# Varying a minibinder against a Mesorhizobium DUF982 protein

The target is a DUF982 domain-containing protein from Mesorhizobium.

Target sequence: MDAAQFRLPVRIQSAPGEPISEVYSAEQALDLLLAWPHHQGRVYEAALKACFAATVDVEAAEKAQQAFRAFARLSGILSRDMMPALPGAFGFRPHLPG

Starting binder: MERRRRRRYARLLRLLADMLNFWMRRFGLDPDEIMYEIRRIRETAKSPEEEYKAGLALFRRVLRRLRERMRELRRRRREAEEEEEEEA

A model of the two together, with the target as the first chain:
Amino acid sequence: MDAAQFRLPVRIQSAPGEPISEVYSAEQALDLLLAWPHHQGRVYEAALKACFAATVDVEAAEKAQQAFRAFARLSGILSRDMMPALPGAFGFRPHLPG
Amino acid sequence: MERRRRRRYARLLRLLADMLNFWMRRFGLDPDEIMYEIRRIRETAKSPEEEYKAGLALFRRVLRRLRERMRELRRRRREAEEEEEEEA
């Protein structure tokens, strides 16, 4: 039984043009954090501690996902989803390229 | 450059050891078991990178033990709940 799965994966991309990876669990997040070349700042430490706790206690998984997502954003590896606007939301219908 | 790298690895290993100590005590395990291995790693490692890799391997082994302990504690809690139901 896999403890500490995230309800929603955290999408990461190491650099523009690289493939997007999805992190589904605190164990995967912890492995990434331990391999990370820079171990600095409160956000890194908070993510490390939260993911560690979630690999021990599954009830901490939501907090770990949030902390790891914050780390990914600060580190510039959080993937941005490019989702089209909902069809009915166009009072100001944007011009689409192409 | 090597001195900065040595300090970063030492800081991370200290943080990991602190987290292991906290969780081992919380689960009723004796952290002295890992202190000997940490000391041995520091004495035998030939470089900061070797020390770091050996420390991570130890950390992953102890983390597995913590997960086993948590499962054991949850099993005991369920058994106690079943005994209470039988007394009713």

Every structure and binding outcome here is a computed prediction, with no affinity measurement behind it.

## 1. Positions 59 and 66

The first variant puts histidine in place of the binder's Phe59 and asparagine in place of Leu66, both on helix 3. Phe59 rests against the target's Leu30, Leu34 and Phe52, and Leu66 against Val56. The variant comes out far behind the starting design in the prediction, with no reliable binding geometry. Polar groups probably suit this hydrophobic surface poorly, though either mutation could be responsible.

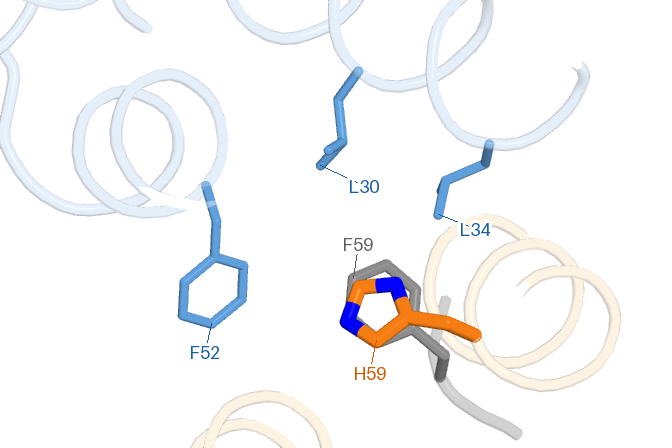
Histidine in place of Phe59 near the target's Leu30, Leu34 and Phe52, with the old side chain gray, the new one orange and target residues blue. Each close-up shows one of several predicted models, with close polar atoms joined by dashes; the text goes by what most predictions agree on, which may be fewer bonds.

## 2. Positions 60 and 74

Here the binder has phenylalanine in place of Arg60 and threonine in place of Arg74, removing salt bridges to the target's Asp31 and Asp57, respectively. The pair is predicted to be tolerated but brings no gain, so the starting sequence remains the working design. Phe60 leans on the target's Leu34, while Thr74 finds no lasting partner. Neither bridge seems essential, although the new packing may offset their loss.

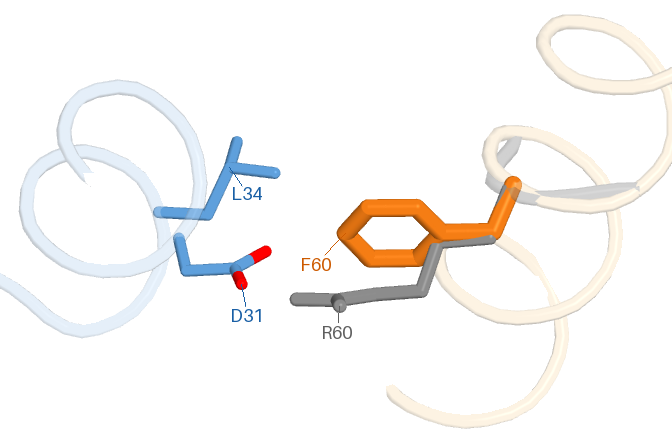
Phenylalanine in place of Arg60, with the target's Asp31 and Leu34.

## 3. Positions 52 and 60

The binder's Tyr52 hydrogen-bonds to the backbone of target Leu34, and Arg60 pairs with target Asp31. With tryptophan in place of Tyr52 and aspartate in place of Arg60, the variant is predicted to bind more weakly. Trp52 touches Leu34 without the hydrogen bond, and Asp60 has no stable contact. The missing bond could explain this, as could an acid placed near Asp31.

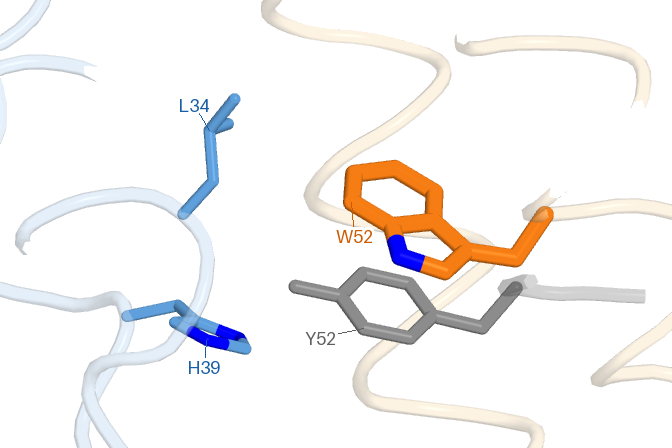
Tryptophan in place of Tyr52, with the target's Leu34 and His39.

## 4. Positions 67 and 74

This binder carries asparagine in place of Arg67 and methionine in place of Arg74. Arg67 forms a salt bridge with target Glu27 and both touches Thr55 and bonds to its backbone; Arg74 pairs with Asp57. The prediction puts the variant behind. Asn67 keeps only the backbone bond, and Met74 holds on to nothing. Since variant 2 tolerates losing Arg74, the shortened side chain at 67 is the likelier cause.

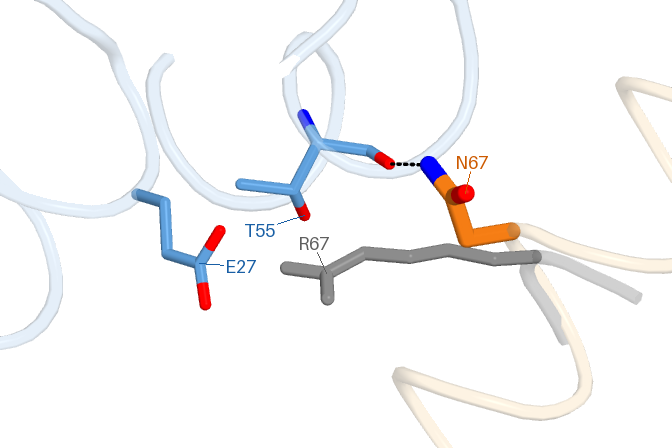
Asparagine in place of Arg67, with the target's Glu27 and Thr55.

## 5. Positions 12 and 19

On the binder's helix 1 come valine in place of Leu12, which touches target His39, and glutamate in place of Met19, which lies against Leu48, Lys49 and Phe52. This variant is predicted to bind much more tightly and becomes the working design.

Val12 now meets the target's Tyr44, Glu19 stays against Lys49 and Phe52, and the binder's Arg8 reaches Gln40. A smaller residue at 12 may seat the helix better, and an acid may complement Lys49, although no salt bridge appears here. The two contributions cannot be separated.

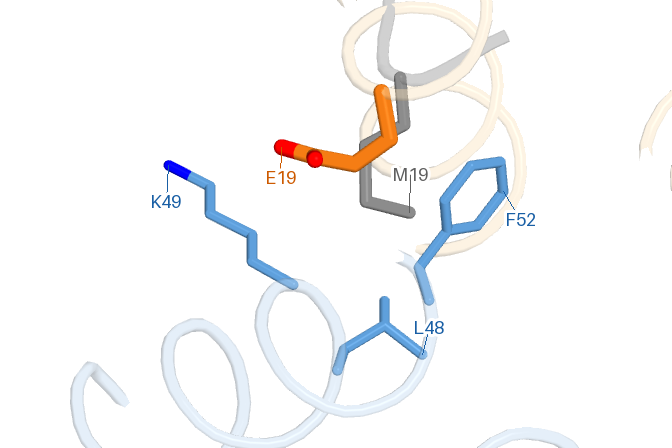
Glutamate in place of Met19, with the target's Leu48, Lys49 and Phe52.

## 6. Positions 52 and 56

Next the binder takes glutamate in place of Tyr52 and arginine in place of Leu56. Tyr52 bonds to the backbone of target Leu34, and Leu56 packs against that same residue. The combination is predicted to be severely damaging, and the model cannot place the binder with confidence. Surrounding a leucine with charges plausibly sacrifices both the packing and the hydrogen bond.

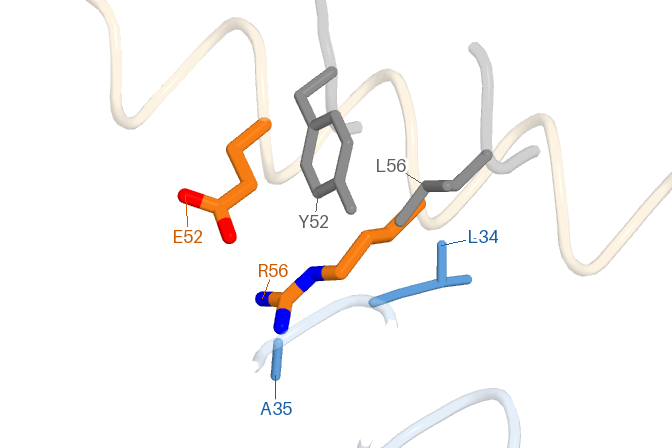
Arginine in place of Leu56 and glutamate in place of Tyr52, with the target's Leu34 and Ala35.

## 7. Positions 4 and 71

This variant has glutamate in place of both Arg4 and Arg71 of the binder. Arg4 has no regular partner, and Arg71 only grazes target Asp2. Predicted binding is essentially unchanged, and the working design stands. Neither glutamate engages the target, though the binder's Arg67 picks up target Ala3. These positions seem too peripheral for charge to matter much.

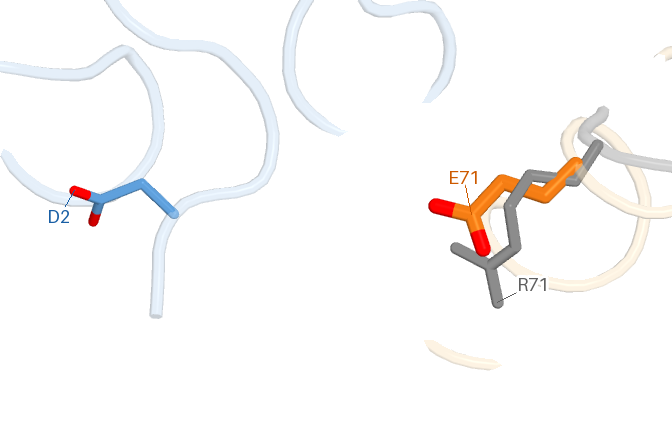
Glutamate in place of Arg71, with the target's Asp2.

## 8. Position 74

The mutation is tyrosine in place of the binder's Arg74, which now pairs with target Asp57 and touches Val58. It comes out level in the prediction and is not kept. Tyr74 hydrogen-bonds to the target's Asp57 and Glu59 and rests on the latter, apparently an even trade for the salt bridge.

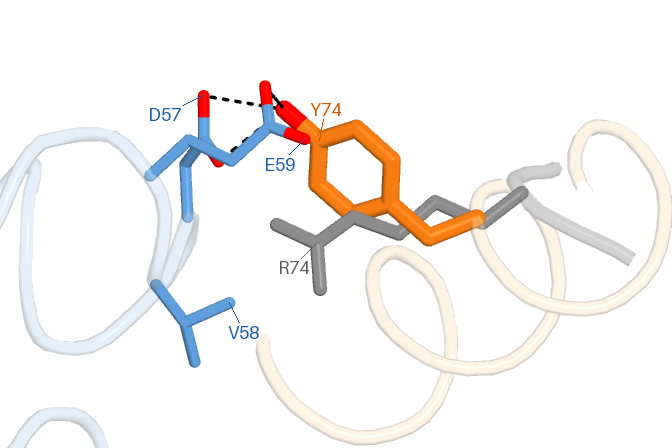
Tyrosine in place of Arg74, with the target's Asp57, Val58 and Glu59.

## 9. Position 63

The binder's Leu63 sits against target Phe52. Methionine in place of Leu63 is predicted to be tolerated, without enough benefit to be adopted. Met63 keeps Phe52 and also reaches target Leu30, so extra hydrophobic reach here seems to buy little.

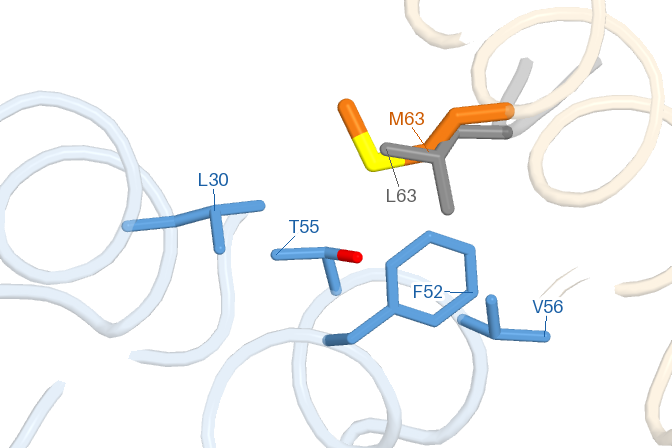
Methionine in place of Leu63, with the target's Leu30, Phe52, Thr55 and Val56.

## 10. Positions 8 and 16

Now the binder has glutamate in place of Arg8 and lysine in place of Leu16. Arg8 bonds to the backbone of target Pro37 and lies along Pro37 and Gln40, while Leu16 contacts Leu34 and Leu48. The variant falls far behind in the prediction and yields no trustworthy complex. Burying lysine between leucines is probably costly, and glutamate cannot donate arginine's hydrogen bond.

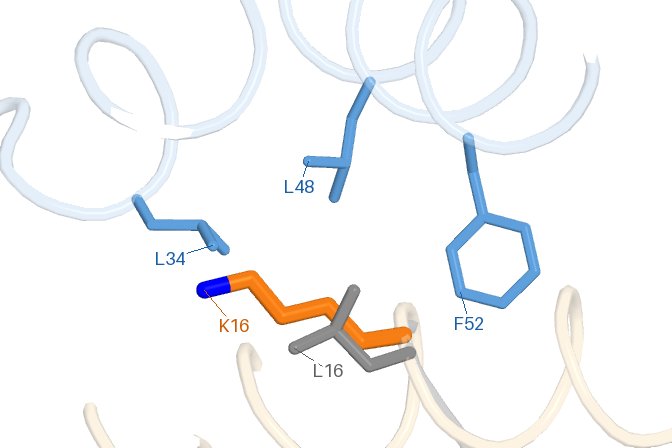
Lysine in place of Leu16 in superposed designs, with the target's Leu34, Leu48 and Phe52.

## 11. Position 15

With glutamate in place of Leu15, the binder gives up a side chain that packs against the target's Glu45 and Leu48. The prediction is about even, and the working design is retained. However, the binder docks differently and Glu15 has no persistent contact, so this does not show that the original arrangement accepts an acid.

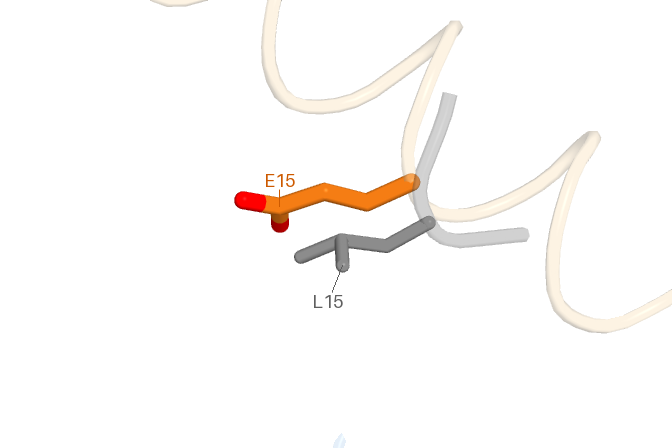
Glutamate in place of Leu15 in superposed designs, with no target residue near enough to draw.

## 12. Position 12

Threonine in place of the binder's Val12 swaps a methyl for a hydroxyl in the side chain that touches target Tyr44. The mutation is predicted to be damaging. Thr12 hydrogen-bonds to target His39 instead, and the binder's Glu19 gains a salt bridge to Lys49. As threonine and valine are similar in shape, the nonpolar contact seems worth more than these polar gains.

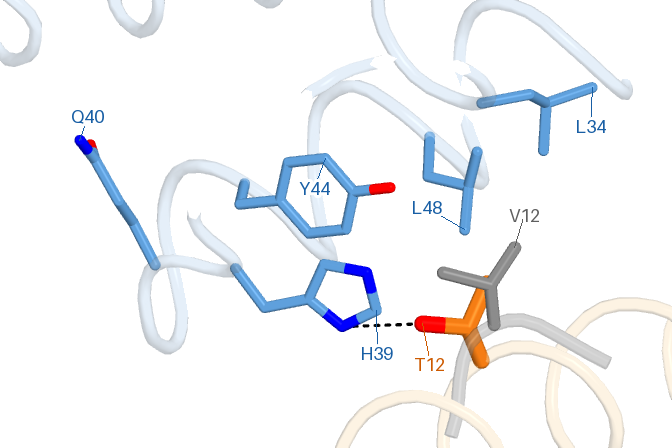
Threonine in place of Val12, with the target's Leu34, His39, Gln40, Tyr44 and Leu48.

## 13. Position 15

This time it is phenylalanine in place of the binder's Leu15, the neighbor of target Glu45 and Leu48. Weaker binding is predicted. Phe15 keeps Leu48 and trades Glu45 for Lys49. The ring may be too bulky to sit comfortably between the helices, though the contacts alone do not establish that.

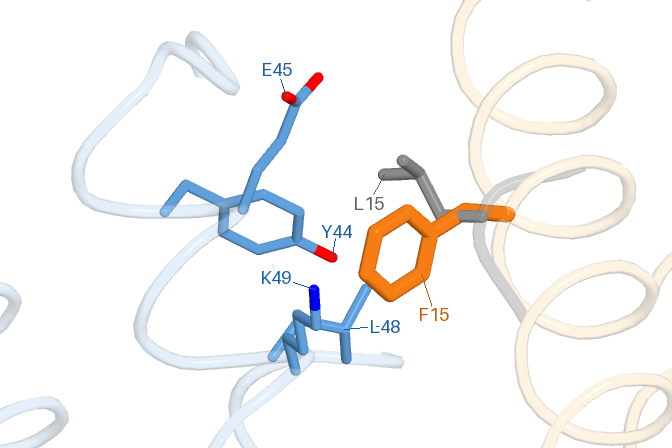
Phenylalanine in place of Leu15, with the target's Tyr44, Glu45, Leu48 and Lys49.

## 14. Positions 16 and 66

The binder receives glutamate in place of Leu16, which touches target Leu34 and Leu48, and isoleucine in place of Leu66, which touches Val56. This variant is predicted to bind far more weakly. The binder shifts, with Glu16 forming a salt bridge to target Lys49 and Ile66 meeting Phe52. Together with variant 10, this suggests that position 16 dislikes either charge, though neither variant tests it alone.

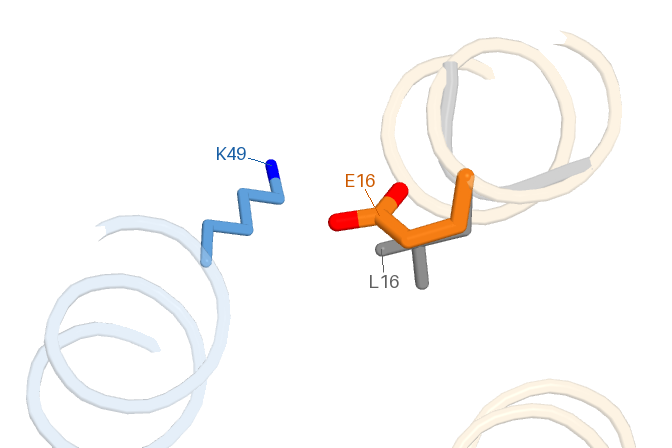
Glutamate in place of Leu16 in superposed designs, with the target's Lys49.

## 15. Positions 66 and 67

The binder mutations are tyrosine in place of Leu66, which covers target Val56, and histidine in place of Arg67, which touches Thr55 and bonds to its backbone. They come out far behind in the prediction, with no dependable docking. Tyrosine may crowd Val56, and histidine may lack the reach and charge that suit this site.

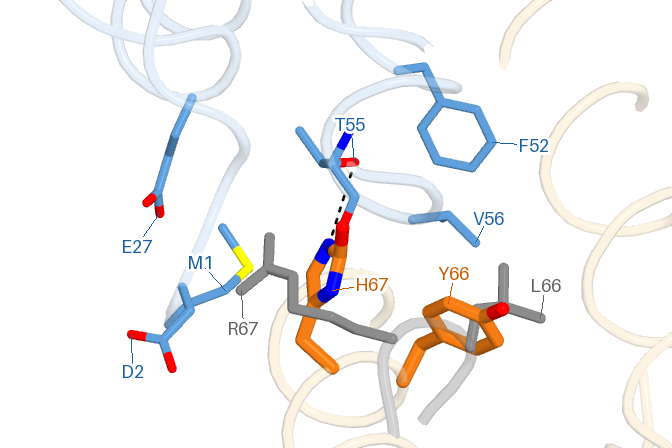
Histidine in place of Arg67 and tyrosine in place of Leu66, with target residues including Glu27, Phe52, Thr55 and Val56.

## 16. Position 11

The binder's Arg11 forms a salt bridge with target Glu45 and bonds to the backbone of Gln40. Asparagine in place of Arg11 is predicted to be advantageous, and this becomes the working design. Asn11 hydrogen-bonds to Gln40, and the binder's Arg8 gains contact with target His38. A short, neutral side chain may let the helix settle against this loop, outweighing the lost bridge.

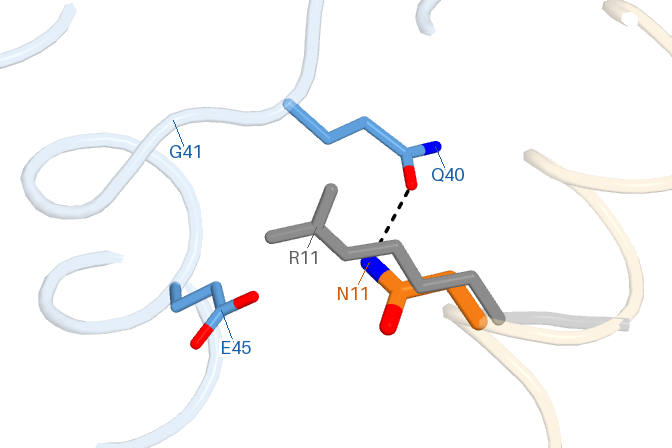
Asparagine in place of Arg11, with the target's Gln40, Gly41 and Glu45.

## 17. Positions 8 and 67

This binder has leucine in place of Arg8 and lysine in place of Arg67. Arg8 lies along the target's Pro37, His38 and Gln40, and Arg67 against Met1 and Thr55; they bond to the backbones of Pro37 and Thr55, respectively. The variant comes out behind in the prediction. Leu8 still touches His38 and Gln40, bonding to the latter through backbone, and Lys67 contacts Thr55 and pairs with Glu27. Both original hydrogen bonds are gone, however, which may be the cost.

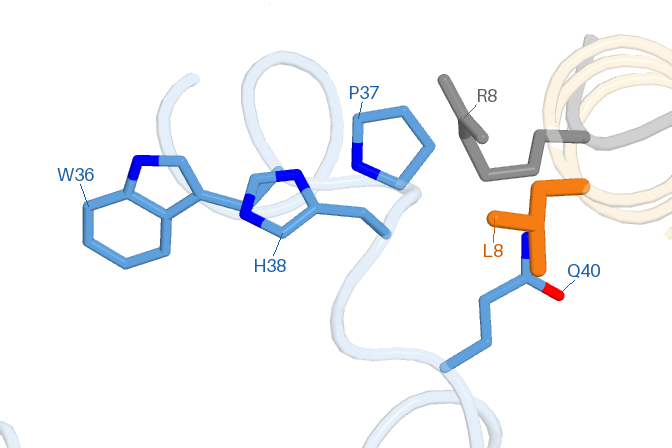
Leucine in place of Arg8, with the target's Trp36, Pro37, His38 and Gln40.

## 18. Positions 8 and 74

Alanine in place of the binder's Arg8 removes the side chain lying along the target's Pro37 loop, and lysine in place of Arg74 alters the partner of target Asp57. The pair is predicted to bind more weakly. Lys74 preserves the salt bridge, whereas Ala8 scarcely reaches Pro37. Losing Arg8 is the likelier cause, even though the binder's Tyr9, Val12 and Tyr52 now touch that proline.

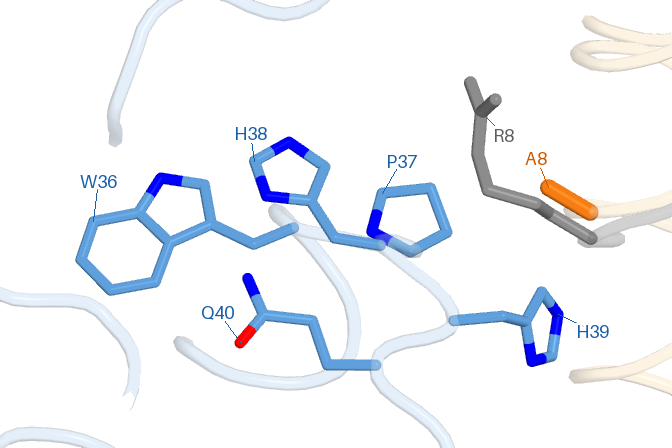
Alanine in place of Arg8, with the target loop from Trp36 to Gln40.

## 19. Positions 15 and 63

Here the binder has isoleucine in place of Leu15, which contacts target Glu45 and Leu48, and alanine in place of Leu63, which contacts Phe52 and Thr55. The variant comes out ahead in the prediction and becomes the working design.

Ile15 adds target Lys49, while Ala63 keeps only Phe52. The binder's Asn11 gains a hydrogen bond to Glu45, and its Val12 and Leu16 gain Leu48, although some contacts lapse, including Leu16 with target Leu34. The helices may be reseating more snugly, but neither mutation can be credited alone.

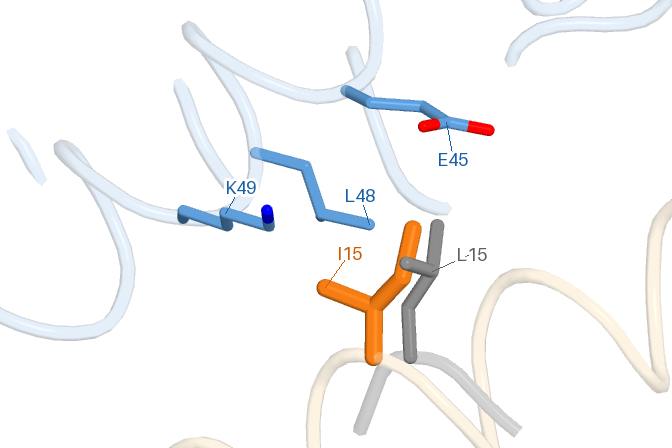
Isoleucine in place of Leu15, with the target's Glu45, Leu48 and Lys49.

## The resulting design

Variant 19 is the best overall, carrying Asn11, Val12, Ile15, Glu19 and Ala63. It has a confidently modelled interface and is predicted to bind much more tightly than the starting binder.

Final sequence: MERRRRRRYANVLRILADELNFWMRRFGLDPDEIMYEIRRIRETAKSPEEEYKAGLALFRRVARRLRERMRELRRRRREAEEEEEEEA

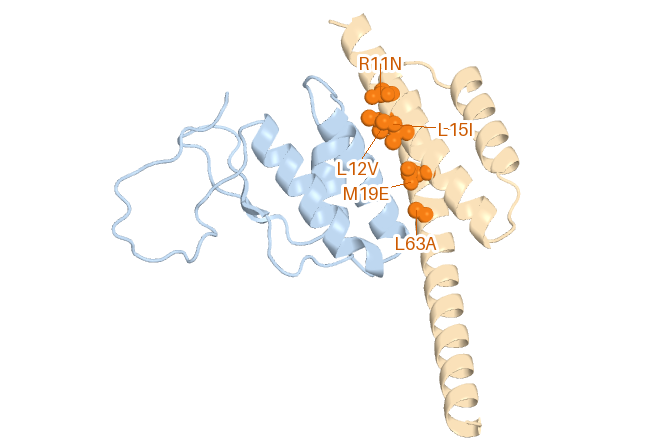
The final complex, with the target pale blue, the binder pale orange and side chains differing from the start as orange spheres.

## What this target wants

The predictions favor hydrophobic cover over the target's Leu34, Tyr44, Leu48, Phe52 and Val56. On binder helix 1, that means valine at 12, isoleucine at 15 and leucine at 16, alongside Leu20 and Trp23, which are never varied. On helix 3, they favor keeping Leu56, Phe59 and Leu66, while alanine suffices at 63. Much of this evidence comes from paired mutations.

Around that core, the predictions favor Arg8 along the target's Pro37 loop, Asn11 by Gln40 and Glu45, Glu19 beside Lys49, Tyr52 bonded to the Leu34 backbone, and Arg67 by Glu27 and Thr55. Binder positions 4, 71 and 74 are permissive, and 60 accepts phenylalanine.

They disfavor charges at binder positions 16 and 56, polar replacements at 12, 59 and 66, an aromatic ring at 15, and replacing Arg8 or Arg67. On this surface, well-fitted packing and hydrogen bonds to the target's backbone appear to count for more than extra salt bridges.